User: The target is a YiiD C-terminal domain-containing protein from Xanthomonadales, possibly just one domain of it: MLRSMPPVTAMALRVEGLEADCLRLSAPLSANLNDKGCAFGGSLSGLMTLACWSLCVVELDLRGQRPDVYVQDSSVRYLAPLFDDLVAEATLMDDTDWDAMAAALATRGRARARLQAVIRLPDGRPAATLEGRFVAIAANAARPDTA

The starting antibody Fv, numbered sequentially along each chain, is: VH: QVQLQQSGPGLVKPSGTLSLTCAVSGASISDGGYYSWVRQSPGRGLEWIGGILYTEITIYSPSLKSRVTMSVDQPKNQFSLHLTSVTAADTAVYYCARRDLYVPYWGQGTLVTVSS VL: DIQLTQSPSSLSVSVGDRVTITCRASQAISNLFAWYQQKPGKAPKLLLYAVSSLQSGVPSRFSGSGSGTDFTLTISSLQPEDFATYYCQHDLRNWFFGGGTKVEIK

In silico complex, binder last:
Amino acid sequence: MLRSMPPVTAMALRVEGLEADCLRLSAPLSANLNDKGCAFGGSLSGLMTLACWSLCVVELDLRGQRPDVYVQDSSVRYLAPLFDDLVAEATLMDDTDWDAMAAALATRGRARARLQAVIRLPDGRPAATLEGRFVAIAANAARPDTA
Amino acid sequence: QVQLQQSGPGLVKPSGTLSLTCAVSGASISDGGYYSWVRQSPGRGLEWIGGILYTEITIYSPSLKSRVTMSVDQPKNQFSLHLTSVTAADTAVYYCARRDLYVPYWGQGTLVTVSS
Amino acid sequence: DIQLTQSPSSLSVSVGDRVTITCRASQAISNLFAWYQQKPGKAPKLLLYAVSSLQSGVPSRFSGSGSGTDFTLTISSLQPEDFATYYCQHDLRNWFFGGGTKVEIK
């Protein structure tokens, strides 16, 4: 699914899995180099966004919902250069839970969640962080009447 | 009707790898679903091994995760289980299962015996 | 890690009896909760999903209730084809199964 998107294919993205409410995606540094030999900023923000997006898709699917998921906005901080493979870890922020989001989607056709992601240096300190707002729209409720 | 058809060898040597495949008909894996493997033995009942979503995101049982790999073959519409370093304790009937939102479908079951 | 404890482990009953099986979770869980029937040599068959929703083709004598940690399967009037083993399941990310309840003829 993720690999059907051409930019994602170019990143050589790998799905790692979901454990303890944390979704992990990875990408090799060799496919995501900048002009200085460290991780390309666009790949850092892209991988973190995709990790958050994937977490929404998975957690809602597991709860019987298959919405369209969009990023509404995000804020990215670039904290240190990364000279290693990219591993993004995404989690839900504390002010929402997946059961509430699934219920809102089921009753109102729309739900919003705040998610966060981090890519770490080998020593465990953050190399980059993302916070973003994501919207899920029920597939049958997503299209207003269009001419 | 969605149907799940299992295949794979029913006899595996100790320390070998148990490999099973589940073919899905009546639905496309790429369209959705959560695809799991469950095993059942007289002493342990029903035990979930792990699952793989149509997005290829994997979730493994913590007790087995060091020995388990799951994959999806989208073109063949199949998903697979590999369990390494097997012992007699891994002898069981293995079921594949698919949950699409709420409704599960189960394969027919495969008895796998770990024996010399 | 969630544990599901079914009780009783077995029942000896007669056709026409009302049967009640309970499943207790070690911590509060969502409504992603199912009941299965299994006969010897067969795969488990779904009876109820989402606690109380009856699967297509399952007779209405089967019903489910519960929330939080306590869940119940009820068979209002047992029929001869209902002698089987019954399992509860919580099936969000990880799948957890109860130990089973064998319903036998008296």
């Amino acid at each position: 699914m993720l690999r059907s998107m051409p930019p994602v294919t170019a990143m050589a993205l790998r799905v790692e899995g979901l454990e303890a409410d944390c979704l992990r995606l990875s990408a090799p540094l060799s496919a995501n180099l900048n002009d200085k030999g460290c991780a390309f900023g666009g790949s850092l923000s892209g991988l973190m966004t995709l990790a958050c997006w994937s977490l929404c898709v998975v957690e809602l699917d597991l709860r019987g919902q298959r919405p369209d998921v969009y990023v509404q906005d995000s804020s990215v901080r670039y904290l240190a250069p990364l000279f290693d493979d990219l591993v993004a870890e995404a989690t839900l922020m504390d002010d929402t839970d997946w059961d509430a989001m699934a219920a809102a989607l089921a009753t109102r056709g729309r739900a919003r969640a705040r998610l966060q992601a981090v890519i770490r240096l080998p020593d465990g300190r953050p190399a980059a962080t993302l916070e973003g707002r994501f919207v899920a729209i029920a597939a049958n409720a997503a299209r207003p009447d269009t001419a | 009707q969605v149907q799940l058809q299992q295949s794979g060898p029913g006899l595996v040597k100790p320390s070998g790898t148990l490999s099973l495949t589940c073919a899905v008909s009546g639905a496309s894996i790429s369209d959705g679903g959560y695809y799991s493997w469950v095993r059942q033995s007289p002493g342990r009942g029903l035990e979930w091994i792990g699952g793989i979503l149509y997005t290829e995101i994997t979730i493994y049982s913590p007790s087995l995760k060091s020995r388990v790999t799951m994959s999806v073959d989208q073109p063949k519409n199949q998903f697979s289980l590999h369990l390494t370093s097997v012992t007699a304790a891994d002898t069981a009937v293995y079921y594949c299962a698919r949950r699409d939102l709420y409704v599960p479908y189960w394969g027919q079951g495969t008895l796998v015996t770990v024996s010399s | 890690d969630i544990q599901l404890t079914q009780s009783p482990s077995s029942l000896s009953v007669s056709v026409g009896d009302r049967v009640t099986i309970t499943c207790r979770a070690s911590q509060a869980i969502s409504n992603l909760f199912a009941w299965y029937q299994q006969k010897p040599g067969k795969a488990p068959k779904l009876l109820l999903y989402a606690v109380s929703s009856l699967q297509s083709g399952v007779p209405s004598r089967f019903s489910g209730s519960g929330s939080g940690t306590d869940f119940t399967l009820t068979i209002s009037s047992l029929q001869p084809e209902d002698f089987a083993t019954y399992y509860c399941q919580h099936d969000l990310r990880n799948w957890f199964f109860g130990g089973g309840t064998k319903v036998e003829i008296k």

Model: All structures and binding effects here are computed rather than measured, so they may be mistaken.

User: Do light S30→N, S53→N and R93→H make this antibody a weaker binder of the target?

Model: No, a stronger one is predicted, and it becomes the current lead. In CDR-L1, light N30 hydrogen-bonds to target D99, which serine only grazed. In CDR-L3, light H93 gives up arginine's salt bridges to target D21 and E59, but hydrogen-bonds to E59 and removes a positive charge from beside target R63. Light 53 makes no lasting contact either way. The new hydrogen bonds and reduced repulsion may both help.

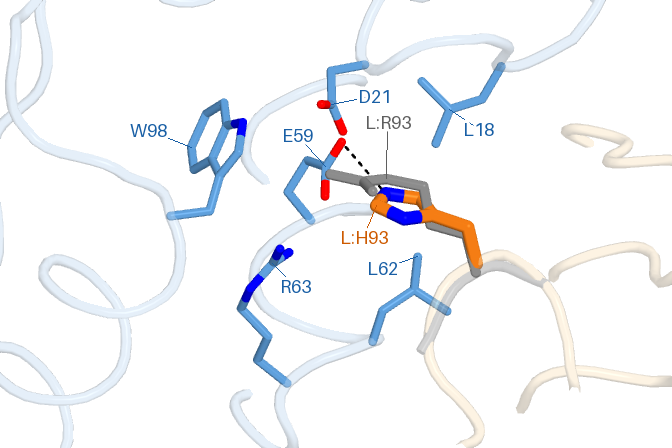
Light R93→H near target D21, E59, L62 and R63, with the old side chain gray, the new one orange and target residues blue. In every panel, a dashed line is a polar contact in that particular model; a bond that most other predictions lack is treated as absent in the text.

User: Pick the word for predicted binding with heavy E56→Y, heavy T58→V and light L92→E: stronger or weaker?

Model: Weaker, by a lot. In CDR-H2, heavy 56 loses its salt bridge to target R3, and heavy 58 its hydrogen bonds to the backbone of target E16 and L18. Light E92 gains a salt bridge to target R63, but abandons leucine's contact with target L62 and sits near the like-charged target D99. The new ion pair apparently cannot cover these costs.

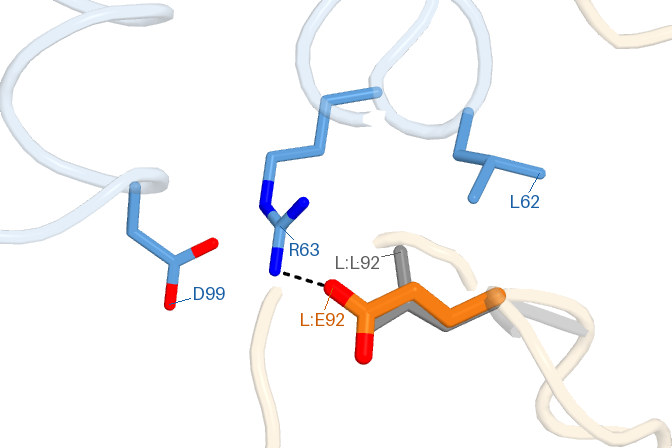
Light L92→E beside target L62, R63 and D99.

User: What's the binding outcome of heavy I59→S with light L32→M and L92→Q?

Model: A large predicted reduction, with no reliable bound structure. In the current lead, heavy I59 touches target L18, light L32 lies against target R63, and light L92 against both L62 and R63. Turning heavy 59 and light 92 polar plausibly strips away useful hydrophobic contact.

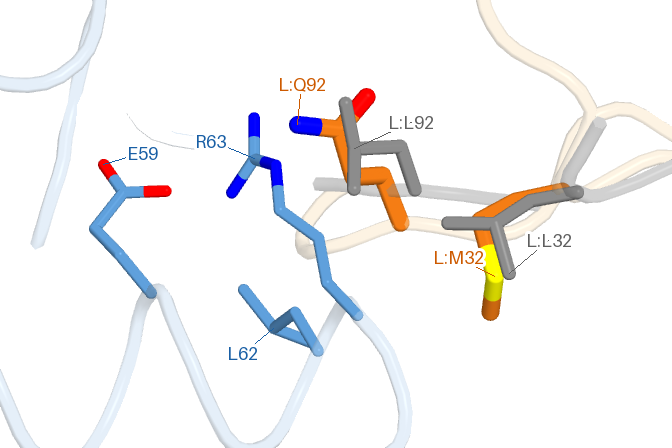
Light L92→Q and L32→M near target E59, L62 and R63.

User: Do heavy G32→P, Y54→F, T55→I and R99→K weaken binding?

Model: No, the prediction is stronger binding, so all are carried into the current lead. Heavy P32 in CDR-H1 rests against target R66, which glycine hardly reached. Heavy F54 keeps tyrosine's contact with target M1 and adds the helix residues V57, V58 and D61. Heavy I55 has no steady partner, heavy K99 loses arginine's hydrogen bond to the target L62 backbone, and heavy 58 and 59 loosen from target L18. The added nonpolar contact may outweigh these losses, though no mutation is isolated.

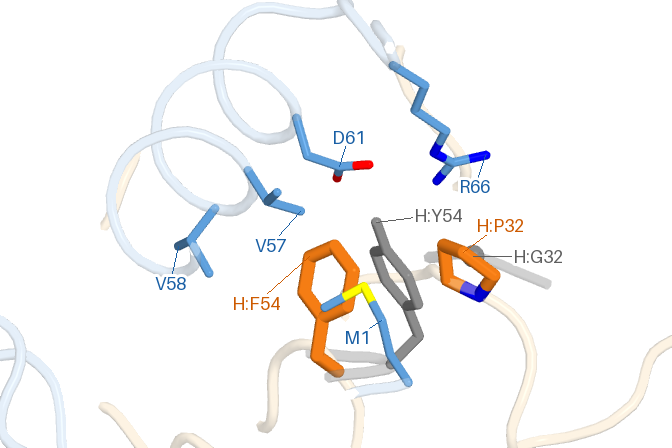
Heavy Y54→F and G32→P with target M1, V57, V58, D61 and R66.

User: With light N30→D and L32→R, is binding stronger or weaker?

Model: Weaker, as modelled. Light D30 replaces the hydrogen bond to target D99 with a negative charge beside it. Light R32 only brushes target R63, where leucine sat snugly. Each mutation brings like charges toward each other, a likely reason for the drop.

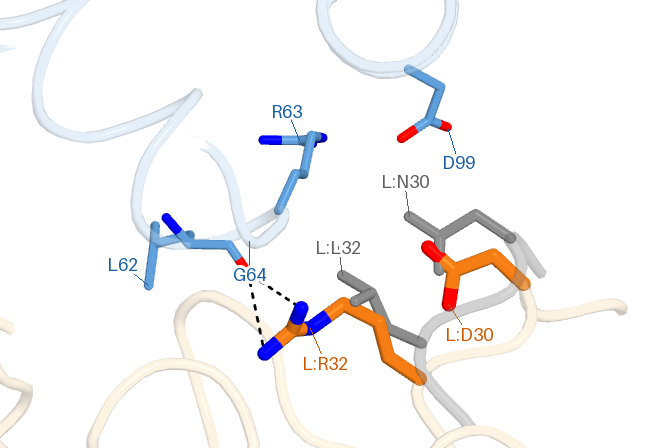
Light L32→R and N30→D near target L62, R63 and D99.

User: What comes of heavy G33→D with light H93→W?

Model: Predicted binding falls sharply, and the antibody cannot be placed with confidence. Heavy G33 lies at the fringe of target R66, while light H93 fits among target L18, E59 and L62. Tryptophan may be too bulky there, but the aspartate could also be responsible.

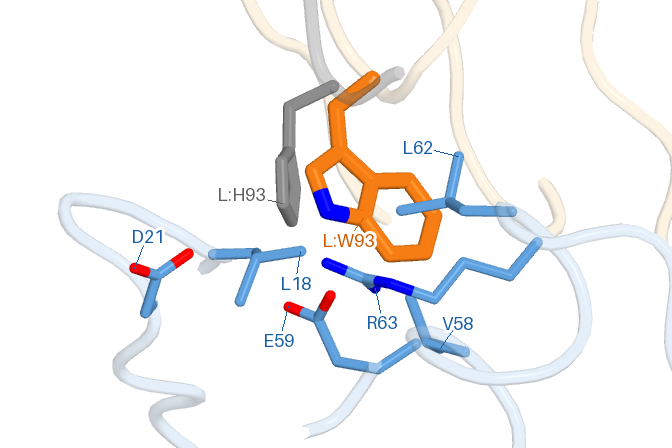
Light H93→W, laid onto the earlier design's pose, among target L18, E59 and L62.

User: Does the next step, heavy G33→N, I57→L and L101→F with light L92→F, give a weaker binder?

Model: Yes, a far weaker one is predicted, with no dependable binding position. Before the change, heavy I57 nestles against target V15, L18 and V58, heavy L101 in CDR-H3 against target G64 and R66, and light L92 against target L62 and R63. These stay hydrophobic, so shape may be the problem, or the side chain added at heavy 33.

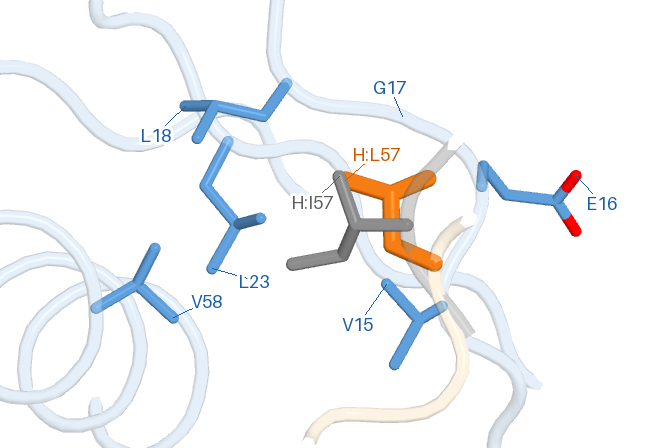
Heavy I57→L among target V15, L18, L23 and V58.

User: Stronger or weaker for heavy E56→P, I57→K, I59→Y and Y102→G?

Model: Much weaker in the prediction, which finds no convincing complex. Lysine puts a charge where heavy I57 meets a hydrophobic patch. Proline removes heavy E56's salt bridge to target R3, and glycine removes the heavy Y102 ring from target G64. Heavy I59 was only skimming target L18. Several of these changes could contribute.

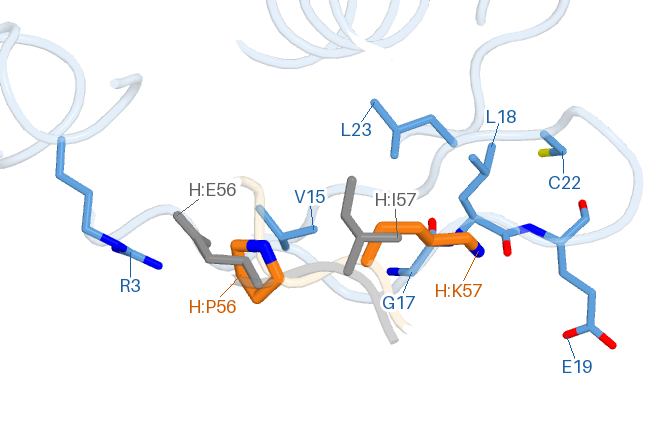
Heavy I57→K and E56→P, overlaid on the earlier design's pose, near target R3, V15, L18 and L23.

User: What's the binding outcome of heavy F54→L and E56→G?

Model: A predicted improvement, making this the current lead. Heavy L54 keeps target M1, V57 and D61 but releases V58, while the neighboring heavy I55 settles against target L2, V15 and V58. This comes despite losing the salt bridges from heavy E56 to target R3 and heavy K65 to target E19. A smaller side chain and a flexible glycine may let CDR-H2 sit better on the hydrophobic surface.

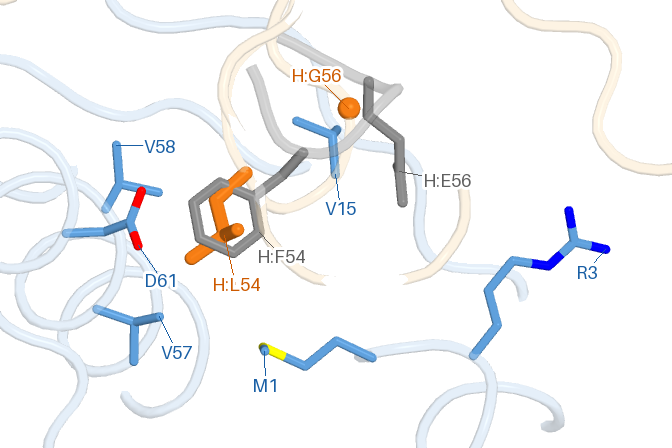
Heavy F54→L and E56→G with target M1, R3, V15, V57, V58 and D61.

User: Do heavy I55→R, K99→G, L101→Y and Y102→F weaken binding?

Model: Yes, severely according to the prediction, and no trustworthy arrangement emerges. Arginine brings charge to heavy I55's nonpolar site. Phenylalanine lacks the hydroxyl of heavy Y102, which in the current lead hydrogen-bonds to the target R63 backbone. Heavy 101 also grows beside target G64 and R66, and heavy 99 loses a side chain that grazed target L62. Their separate costs are unknown.

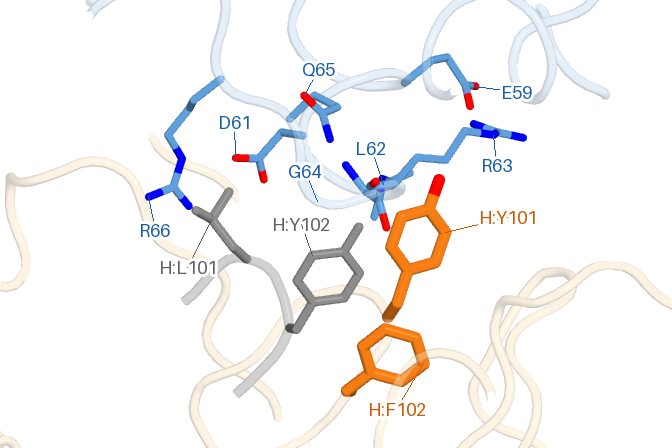
Heavy L101→Y and Y102→F, placed on the earlier design's pose, by target R63, G64 and R66.

User: Which word fits heavy L54→E with light L32→Y and L92→K: stronger or weaker?

Model: Weaker, with a large computed drop and an uncertain binding position. Heavy L54 touches target D61 and light L92 touches target R63, so glutamate and lysine would each trade hydrophobic contact for a like-charged neighbor. Tyrosine at light 32 also adds bulk beside target R63.

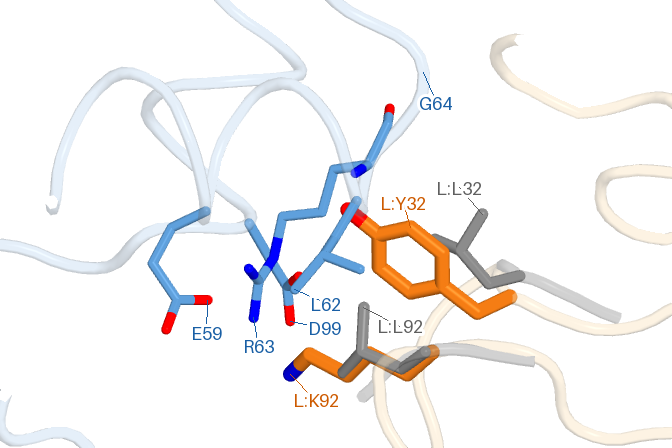
Light L32→Y and L92→K, superimposed on the earlier design's pose, near target L62, R63 and D99.

User: What happens to binding with heavy I55→F, I59→A and Y102→D?

Model: A reduction is predicted. Heavy F55 keeps isoleucine's partners and also reaches target M1, W53, S54 and V57. But heavy D102 loses tyrosine's hold on target R63 and G64, and heavy A59 no longer reaches target L18. Broader contact in CDR-H2 does not seem to compensate.

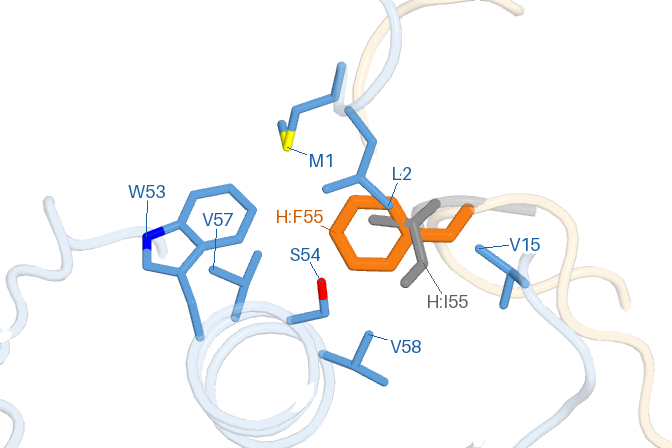
Heavy I55→F among target M1, L2, V15, W53, V57 and V58.

User: Is it a weaker binder with heavy P32→S, L53→V and Y102→H plus light D91→P?

Model: Yes, weaker in the model. Heavy H102 still lies on target G64 but lacks the hydrogen bond to the target R63 backbone. Heavy V53 touches target V58 instead of L62, and heavy I55 slips off target L2 and V58. Contacts at heavy 32 and light 91 hardly change, so the lost bond and shifted CDR-H2 are likelier causes.

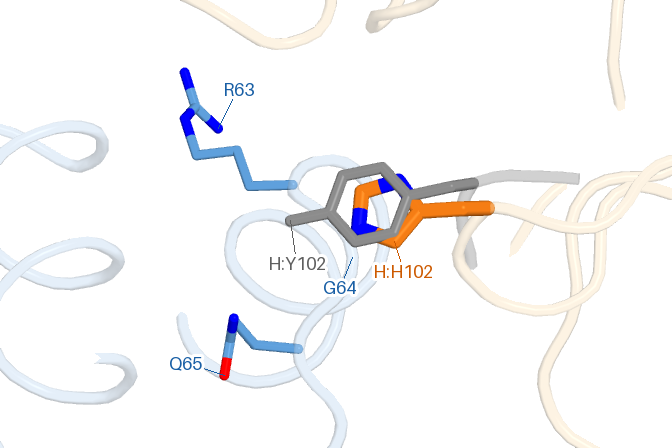
Heavy Y102→H beside target R63, G64 and Q65.

User: Stronger or weaker with heavy G33→F and light L32→F?

Model: Weaker, by prediction. Neither ring finds a new partner: heavy F33 only skims target R66, and light F32 touches target R63 as leucine did. Heavy P32 gains a backbone hydrogen bond to target R66, but heavy D100 loses its salt bridge to that arginine and heavy L101 loses contact with it. The bulk may disturb CDR-H3 indirectly.

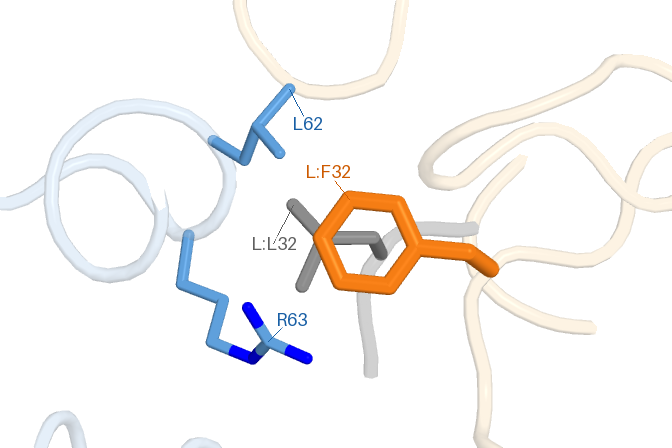
Light L32→F next to target L62 and R63.

User: What's the outcome of heavy L54→N and I55→L?

Model: A reduction in predicted binding. Heavy N54 keeps target D61 but lets go of M1 and V57. Heavy L55 picks those up, along with target W53 and S54, yet leaves target L2 and V15. The patch may need nonpolar side chains at both positions.

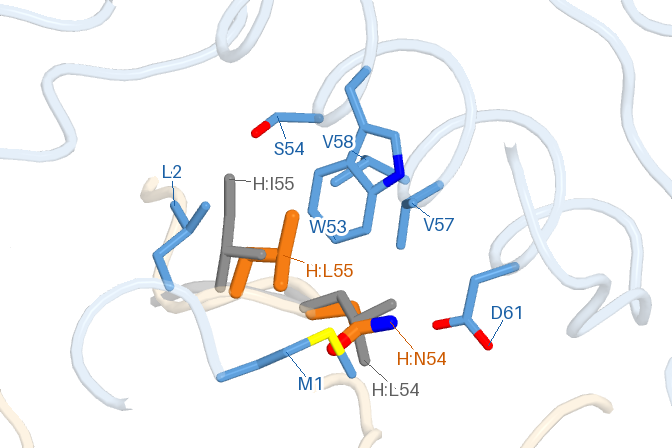
Heavy I55→L and L54→N with target M1, L2, W53, V57 and D61.

User: Do heavy G33→A and light H93→K weaken binding?

Model: No, predicted binding is about unchanged, and the current lead stays. Heavy A33 grazes target R66 just as glycine does. Light K93 still touches target L62 and swaps histidine's hydrogen bond to target E59 for salt bridges with D21 and E59. Those ion pairs bring no evident gain, perhaps because pulling charges out of water has its own cost.

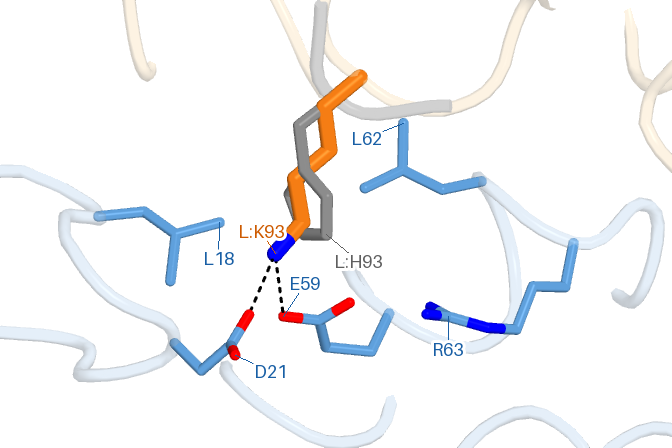
Light H93→K near target D21, E59, L62 and R63.

User: Pick the word for heavy D100→I, L101→F and Y102→N: stronger or weaker?

Model: Weaker is the prediction. Heavy I100 cannot form aspartate's salt bridge to target R66. Heavy F101 stays on R66 but trades target G64 for A142, and heavy N102 only brushes target R63 and G64. Light L92 also leaves target L62. CDR-H3 appears to lose its grip on the target loop.

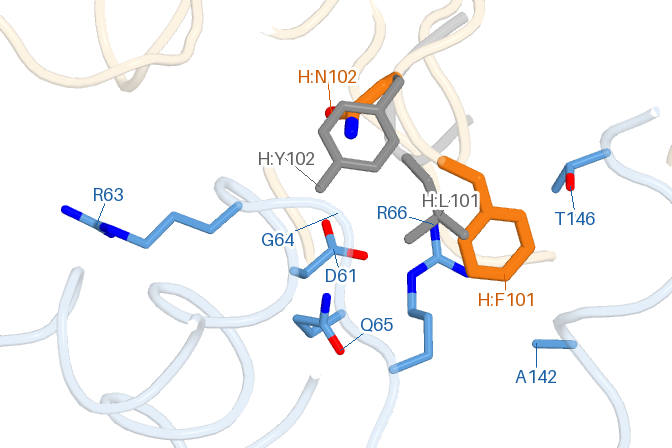
Heavy L101→F and Y102→N near target R63, G64, R66 and A142.

User: Which design is best overall?

Model: The one from the heavy F54→L and E56→G step. It also carries heavy G32→P, T55→I and R99→K and light S30→N, S53→N and R93→H. It is predicted to bind far better than the start, with a confidently modelled interface.

Its sequence is: VH: QVQLQQSGPGLVKPSGTLSLTCAVSGASISDPGYYSWVRQSPGRGLEWIGGILLIGITIYSPSLKSRVTMSVDQPKNQFSLHLTSVTAADTAVYYCARKDLYVPYWGQGTLVTVSS VL: DIQLTQSPSSLSVSVGDRVTITCRASQAINNLFAWYQQKPGKAPKLLLYAVSNLQSGVPSRFSGSGSGTDFTLTISSLQPEDFATYYCQHDLHNWFFGGGTKVEIK

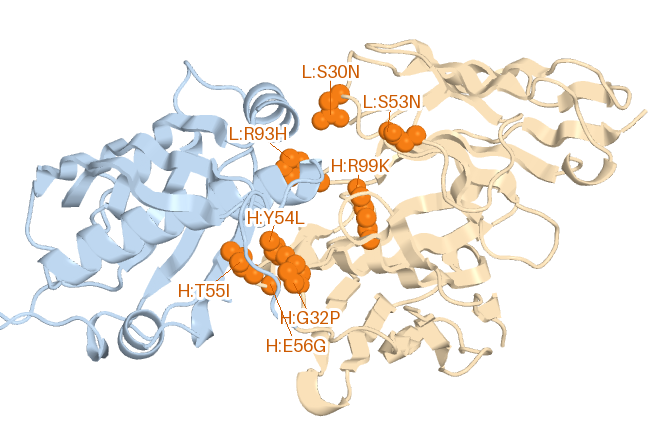
The whole final complex, with the target pale blue, the antibody pale orange and side chains that differ from the start as orange spheres.

User: What does this target want from a binder?

Model: The predictions favor a hydrophobic CDR-H2, with heavy L54, I55 and I57 covering target M1, L2, V15, L18, L23, V57 and V58. Around target L62 and R63, they favor heavy Y34 and L53 and leucines at light 32 and 92. The target loop beyond suits heavy P32 and L101 for nonpolar contact, heavy D100 for a salt bridge to target R66, and heavy Y102 for a hydrogen bond to the target R63 backbone. Light N30 offers a neutral hydrogen-bond partner for target D99, and light H93 one for target E59, though lysine there appears comparable.

The predictions disfavor polar or charged replacements in the hydrophobic patches, like charges near target D61, R63 or D99, anything larger than alanine at heavy 33, and replacing heavy Y102 or light L92. Since the mutations come in groups, these preferences are inferences, but overall they favor close nonpolar fit and well-placed hydrogen bonds over extra bulk or extra salt bridges.